Mutating an antibody Fv against an XRE-family transcriptional regulator

The target was a transcriptional regulator from Planctomycetota with an XRE-family helix-turn-helix domain; the sequence used may be just one domain of the protein.

Target sequence: MKQVDVKAKFGQRLRDIRNQMGWSQEHLAAVVGLDRSYVGGVERGERNISIENICKLAEALEINPAVLFEQWGT

Starting Fv, heavy and light chains: VH: EVQLQQSGAEIVRSGASVKLSCAASGFTIYDYDTHWVKQRPEQGLEWIGWIWPYAGKLAYAPKFQGKATMTADTSSNTAYLQLSRLTSEDTAVYFCNGFRRISEDYVVDYWGQGTTLTVSS VL: DVLMTQTPLSLPVSLGDQASISCRSSQSLVLSDGNTLLEWYLQKPGQSPKLLIYKASNRFSGVPDRFSGSGSGTDFTLKISRVEAEDLGVYYCFQRLGRRHTFGGGTKLEIK

The predicted pose of the binder on its target:
Amino acid sequence: MKQVDVKAKFGQRLRDIRNQMGWSQEHLAAVVGLDRSYVGGVERGERNISIENICKLAEALEINPAVLFEQWGT
Amino acid sequence: EVQLQQSGAEIVRSGASVKLSCAASGFTIYDYDTHWVKQRPEQGLEWIGWIWPYAGKLAYAPKFQGKATMTADTSSNTAYLQLSRLTSEDTAVYFCNGFRRISEDYVVDYWGQGTTLTVSS
Amino acid sequence: DVLMTQTPLSLPVSLGDQASISCRSSQSLVLSDGNTLLEWYLQKPGQSPKLLIYKASNRFSGVPDRFSGSGSGTDFTLKISRVEAEDLGVYYCFQRLGRRHTFGGGTKLEIK
């Protein structure tokens, strides 16, 4: 399966990082200024997130944006 | 059979450095926060810091900045704590702890057995 | 940094007693969604610490239901409804707010 669902991979990393911080989707959405339903959809791989929103998430989580793309497999 | 195995007791001269290890089995340290905790004889727990390779994050308590250096080697599945310019104040037991939130309602928490460090003059 | 203050420093009890241990933080540990980043640990003599409660009130896996955590904002309580011999040791609260975390000073639960 070479065609990896990139939205699902991104969503899983976002969820893992958010969970480890002890944050709900609601709290992450509040910090970043996005809708809770949008954050949930991104985590489930249902939304094609923009570069601008990726950077907003990374800033809120205090991570390098590149972290959201690590360990997707090769 | 999850385990954090810490390195053995150390006796080290004042002014030297030491590197303590915390080897994980049954899980990968990439996914977990590895915390380091100091406990002087008959004293409470002091949080040193944490390192989390997954997100490339770490933090130190202010009193340990410049004293402690944490690293993680995911290929050997081992976390390290280096302590520099040792004094008698560094004589303590040092614990490592692996912590992970799997979901909002489920966490994992593992502790090493502790390493006794004695700093001699 | 967040300061954590525990009271009492020592709590002598008889087996079967109820015990109550207090922890106070210098700032709120509650996130905008109500999640509270406060844990309780027990360190038995000669052992490593063990997690009892996370997010202020959630019992960790395998922890008996005689342990309960509660609190709001800056004031937190750990209660043990009926103290057993295995519960003796030093209890620590621990905050995970932000990047830097802090233990409380500890409360020793001991036999009268």

The site combined helices and loops from two stretches of the target, roughly Gln12 to Ala30 and Leu61 to Gln71. Antibody residues are numbered sequentially along each chain. All structures and binding outcomes here were predicted by computer, and none was measured. Each mutant was built on, and compared with, the baseline, meaning the best design up to that point.

1. Heavy-chain Y30V with light-chain L37P, set against the baseline, left the baseline far ahead in predicted binding. Heavy-chain Tyr30 had hydrogen-bonded to target Arg13 and rested against Gln71, while light-chain Leu37 only grazed target Met21 and Gly22. The mutant could not be placed reliably on the target. Valine lacks tyrosine's reach and hydroxyl, and proline can distort a loop, so either mutation might have been responsible.

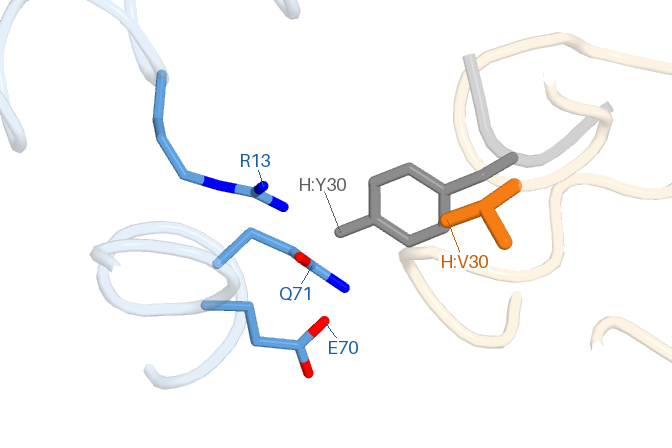
Heavy-chain Y30V overlaid on the earlier design's pose near target Arg13, Glu70 and Gln71, with the old side chain gray, the new one orange and target residues blue. Each close-up shows one of several predicted models, with close polar atoms joined by dashes; the text follows the consensus of the predictions, so the two can differ.

2. The model estimated that heavy-chain D33K greatly diminished binding. Asp33, in CDR-H1, had packed against target Gln20 and hydrogen-bonded to it, whereas the mutant had no dependable pose. A long, positive lysine probably could not replace a short acceptor beside that amide.

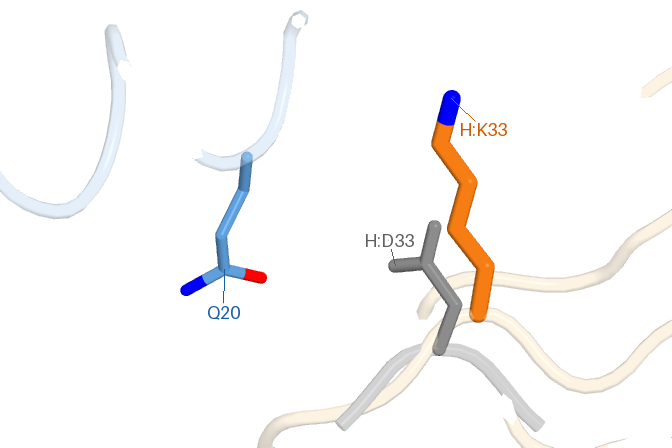
Heavy-chain D33K beside target Gln20.

3. In predicted binding, heavy-chain Y54L with light-chain D33N was inferior to the baseline. In CDR-H2, Leu54 kept tyrosine's packing against target Arg13 and Ile17, but lost the backbone hydrogen bond to Arg13 and all contact with Asp16. In CDR-L1, Asn33 still touched target Glu26 but gave up aspartate's hydrogen bonds to Ser24 and its packing on Ser24 and His27. This mutant alone could not show which loss mattered.

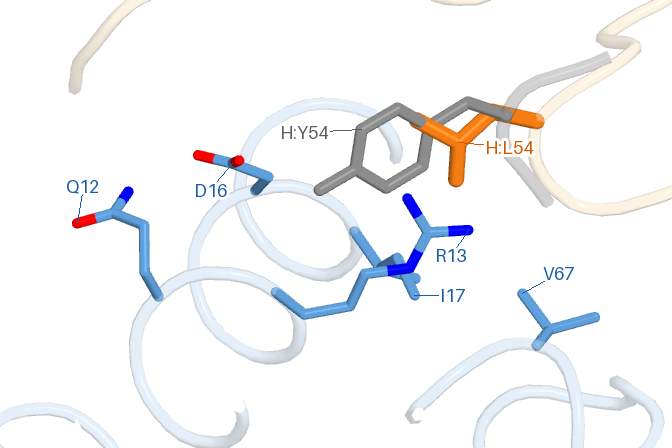
Heavy-chain Y54L near target Arg13, Asp16 and Ile17.

4. Heavy-chain G56R with K57R, versus the baseline, gave the computed advantage to the mutant. Gly56 had made no stable contact; Arg56 lay against target Val67 and formed a salt bridge with Glu70. Arg57 kept lysine's packing on target Ile63 and traded a hydrogen bond to the Leu61 backbone for a salt bridge with Glu62. Light-chain Arg99 also paired with Glu62, and heavy-chain Ala55 met target Ile17. Arginines plausibly suited this patch of acids and hydrophobic residues, though neither earned the credit alone. Both were carried into the new baseline.

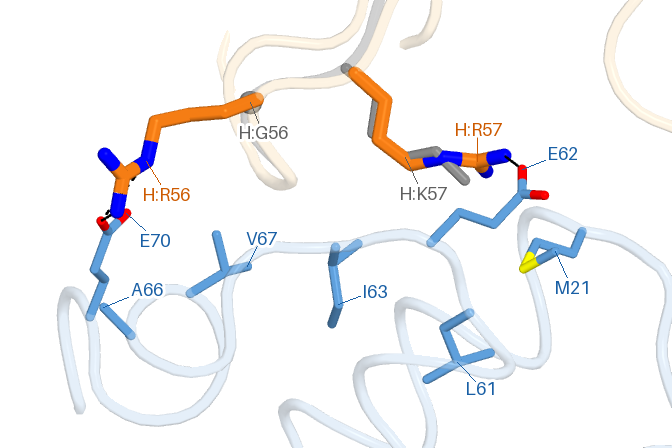
Heavy-chain G56R and K57R near target Glu62, Ile63, Val67 and Glu70.

5. Heavy-chain Y54L with R56E was estimated to reduce binding. Leu54 again lost target Asp16, although this time its backbone still bonded to Arg13. Glu56 stayed against target Val67 but put a negative charge beside Glu70, so a salt bridge gave way to likely repulsion.

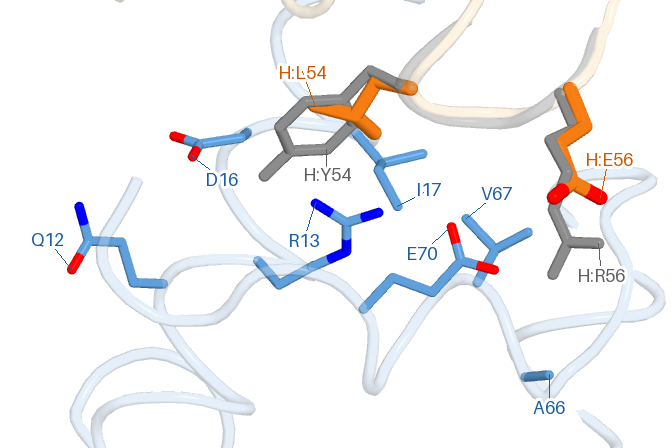
Heavy-chain Y54L and R56E near target Arg13, Asp16, Ile17, Val67 and Glu70.

6. Heavy-chain Y54D made the Fv a far poorer predicted binder than the baseline. Asp54 formed a salt bridge with target Arg13 but surrendered tyrosine's hydrogen bonds and its packing across Arg13, Asp16 and Ile17. Neighboring heavy-chain Ala55 also lost target Ile17. A new ion pair apparently could not compensate for putting a small acid near a hydrophobic residue and another acid.

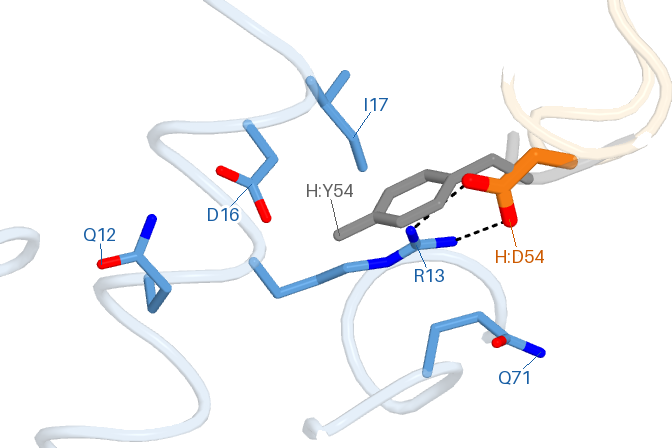
Heavy-chain Y54D near target Arg13, Asp16 and Ile17.

7. Between light-chain R99Q and the baseline, the predicted advantage went to the baseline. Arg99, in CDR-L3, had packed against target Glu62 and formed a salt bridge with it. Glutamine offered only a neutral hydrogen bond, suggesting that the charge mattered.

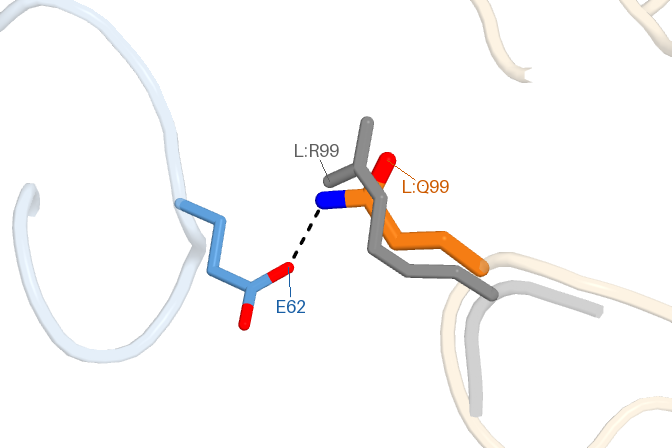
Light-chain R99Q beside target Glu62.

8. By the model's estimate, heavy-chain Y30R weakened binding. Arg30 hydrogen-bonded to target Gln71, but tyrosine's packing there and its bond to Arg13 disappeared. Heavy-chain Ile102 also lost a backbone hydrogen bond to target Asn19. A positive side chain was probably a poor neighbor for the target's Arg13.

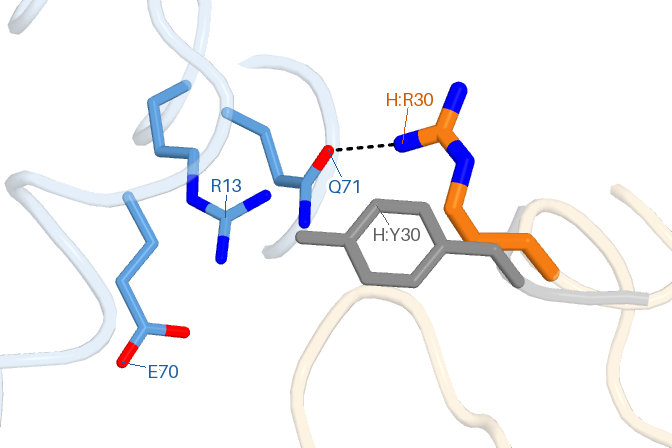
Heavy-chain Y30R near target Arg13, Glu70 and Gln71.

9. Heavy-chain Y54L, now alone, was about on par with the baseline in predicted binding, and was not kept. Leucine lost the hydrogen bonds to target Arg13 and Asp16 but preserved packing on Arg13 and Ile17. Together with the aspartate result, this suggested that hydrophobic bulk mattered more here than hydrogen bonding. It also pointed to heavy-chain R56E as the cost in mutant 5 and, less firmly because the baseline differed, to light-chain D33N in mutant 3.

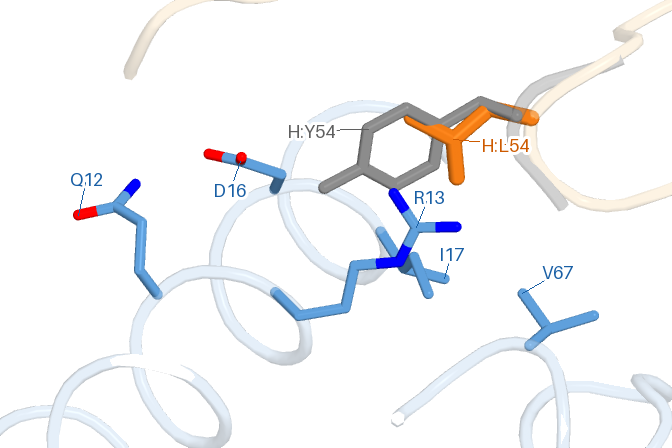
Heavy-chain Y54L near target Gln12, Arg13, Asp16, Ile17 and Val67.

10. Light-chain L31F versus the baseline came out in the baseline's favor for computed binding. Like leucine, phenylalanine lay against target Trp23 and His27. However, adjacent light-chain Ser32 lost its hydrogen bonds to His27, while light-chain Asn35 gained one to the target's Gly22 backbone. The larger ring may have nudged CDR-L1 out of position.

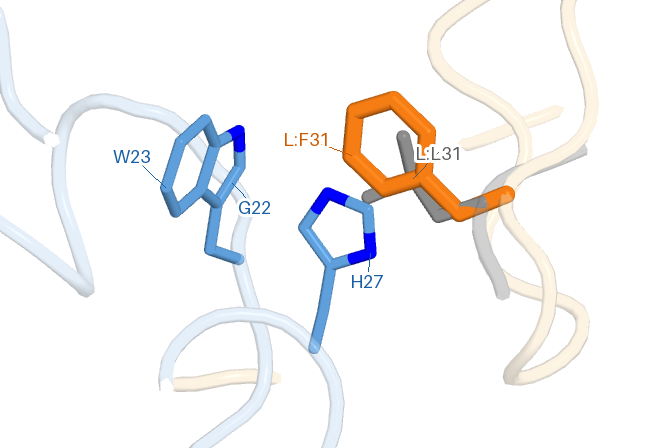
Light-chain L31F near target Gly22, Trp23 and His27.

11. The model predicted that heavy-chain R57D sharply lowered binding. Arginine had paired with target Glu62 and packed on Ile63; aspartate held no lasting contact. It was probably both too short and repelled by Glu62. Contacts with target Arg13, Ile17 and Asn19 were lost elsewhere too.

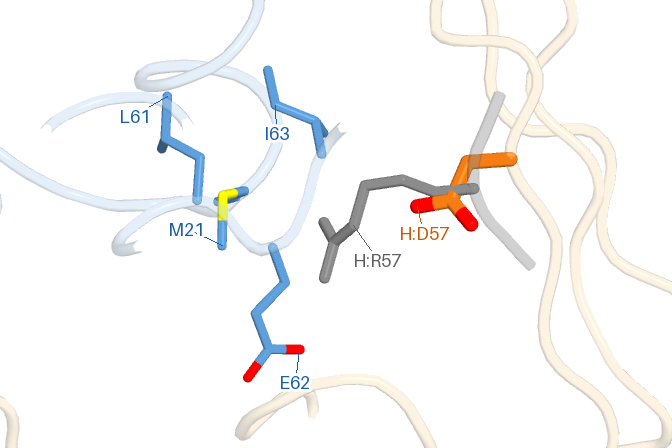
Heavy-chain R57D near target Leu61, Glu62 and Ile63.

12. Heavy-chain R100K with R101F left the Fv far inferior to the baseline in modelled binding. In CDR-H3, Lys100 packed against target Gln20, which Arg100 had only brushed. Phe101 kept arginine's packing on target Asn19, Gln20 and Gly22 and added Met21. Its backbone still bonded to Gln20, but its ring could not donate arginine's hydrogen bond to that residue's backbone. Hydrogen bonds from other heavy-chain residues to target Arg13 and Asn19 also vanished. Extra packing did not rescue the pair, and the two effects could not be separated.

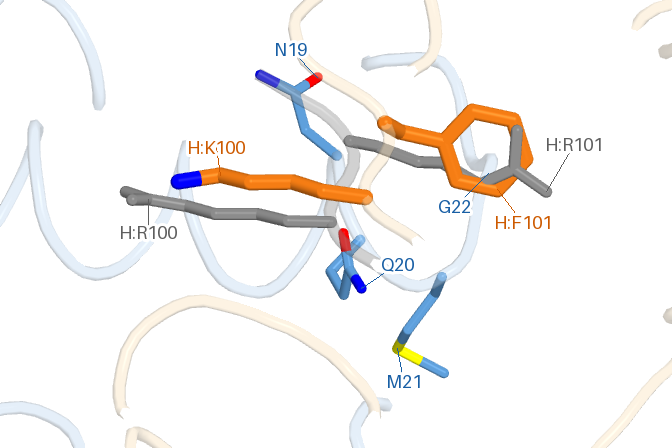
Heavy-chain R100K and R101F near target Asn19, Gln20, Met21 and Gly22.

13. Light-chain R99N against the baseline gave the baseline a large predicted advantage. Like glutamine, asparagine replaced the salt bridge to target Glu62 with a hydrogen bond. Here heavy-chain Tyr30 also lost its bond to target Arg13, so the shorter amide may have required a shift in pose to reach its partner.

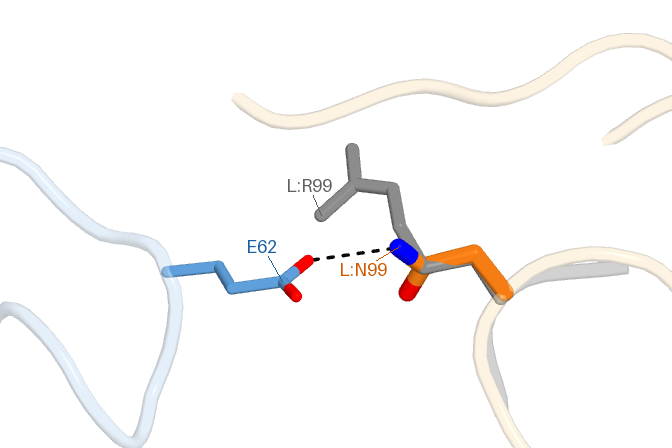
Light-chain R99N beside target Glu62.

14. The model estimated that heavy-chain W52Y boosted binding. In CDR-H2, tryptophan had packed against target Ile17 and Gln20, and tyrosine kept only Gln20. Heavy-chain Arg101 also lost its hydrogen bond to the target's Gln20 backbone. These losses did not explain the gain, although a smaller ring might have fitted more comfortably. This mutant became the baseline.

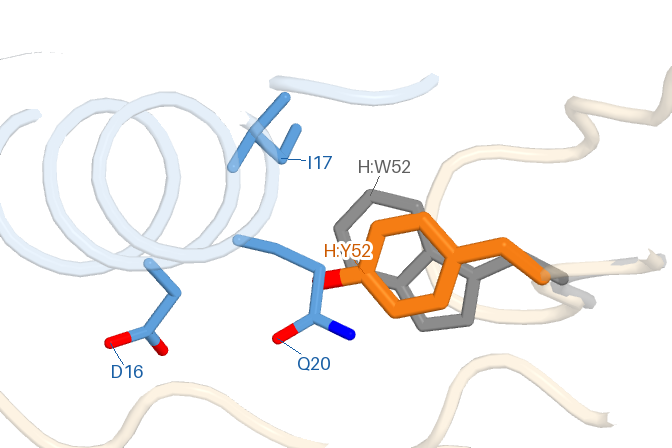
Heavy-chain W52Y near target Asp16, Ile17 and Gln20.

15. For predicted binding, heavy-chain I102L was roughly level with the baseline, which was retained. Both residues only skimmed target Asn19 from CDR-H3, so exchanging similar hydrophobic side chains at the rim probably changed little.

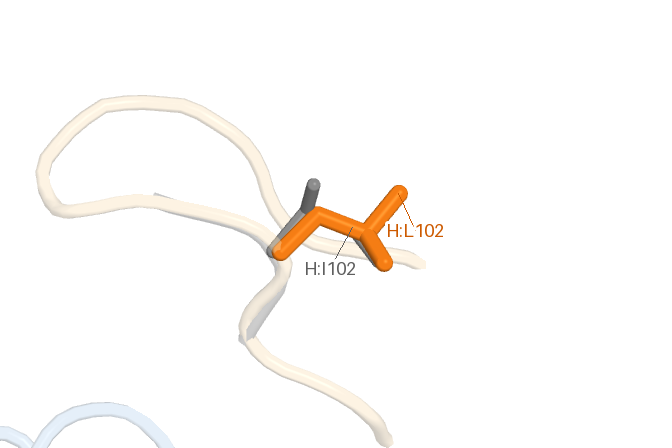
Heavy-chain I102L, with no target residue close enough to be drawn.

16. Light-chain L31R with R99S, compared with the baseline, fell far behind in computed binding. Arg31 abandoned leucine's packing on target Trp23 and His27, instead touching Gly22 and bonding to its backbone. Ser99 no longer engaged target Glu62, and heavy-chain Arg57 lost its salt bridge there as well. The decline fitted the earlier light-chain Arg99 replacements, but the share due to L31R remained unknown.

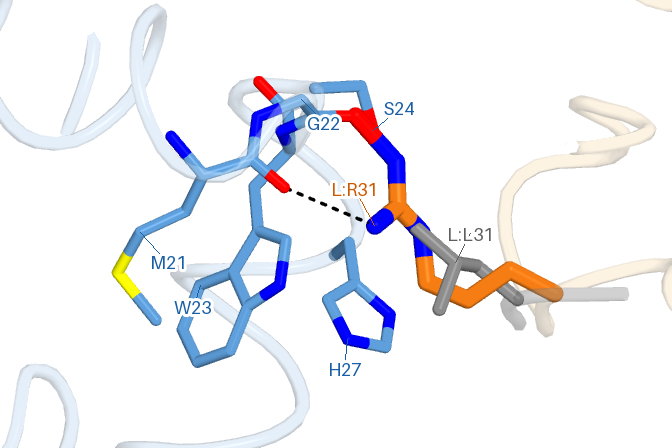
Light-chain L31R near target Gly22, Trp23 and His27.

The best design overall was mutant 14, carrying heavy-chain W52Y, G56R and K57R. It was predicted to bind far better than the starting Fv, with a confidently modelled interface.

Final sequences: VH: EVQLQQSGAEIVRSGASVKLSCAASGFTIYDYDTHWVKQRPEQGLEWIGWIYPYARRLAYAPKFQGKATMTADTSSNTAYLQLSRLTSEDTAVYFCNGFRRISEDYVVDYWGQGTTLTVSS VL: DVLMTQTPLSLPVSLGDQASISCRSSQSLVLSDGNTLLEWYLQKPGQSPKLLIYKASNRFSGVPDRFSGSGSGTDFTLKISRVEAEDLGVYYCFQRLGRRHTFGGGTKLEIK

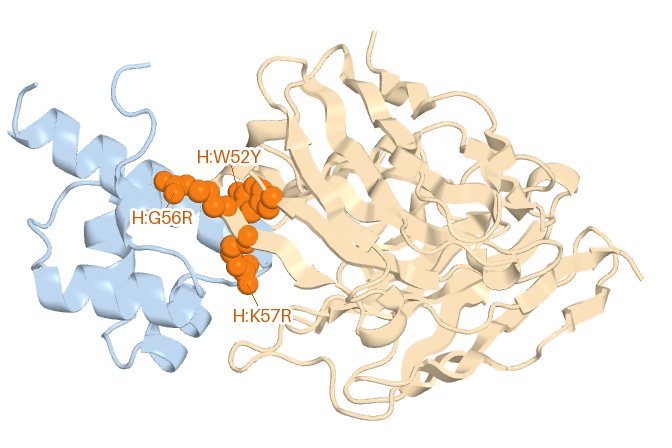
The whole final complex, with the target pale blue, the Fv pale orange and side chains that differ from the start shown as orange spheres.

For this target, the predictions favored long, positive side chains facing Glu62 and Glu70, supplied by heavy-chain Arg56 and Arg57 and light-chain Arg99. Acids at those heavy-chain positions, or neutral amides at the light-chain one, were disfavored. Along the target's Arg13 to Gln20 stretch, the preferred heavy-chain residues were tyrosine rather than arginine at 30, aspartate rather than lysine at 33, tyrosine over tryptophan at 52, and tyrosine or leucine, but not aspartate, at 54. Heavy-chain Phe99 and Arg101 held target Gln20 through backbone hydrogen bonds, though neither was mutated alone. Near target Trp23, Ser24 and His27, the predictions favored light-chain Leu31 over a bulkier ring, with Ser32 and probably Asp33 left in place to hydrogen-bond. A new salt bridge or extra packing was not enough when it came at the expense of the surrounding contacts.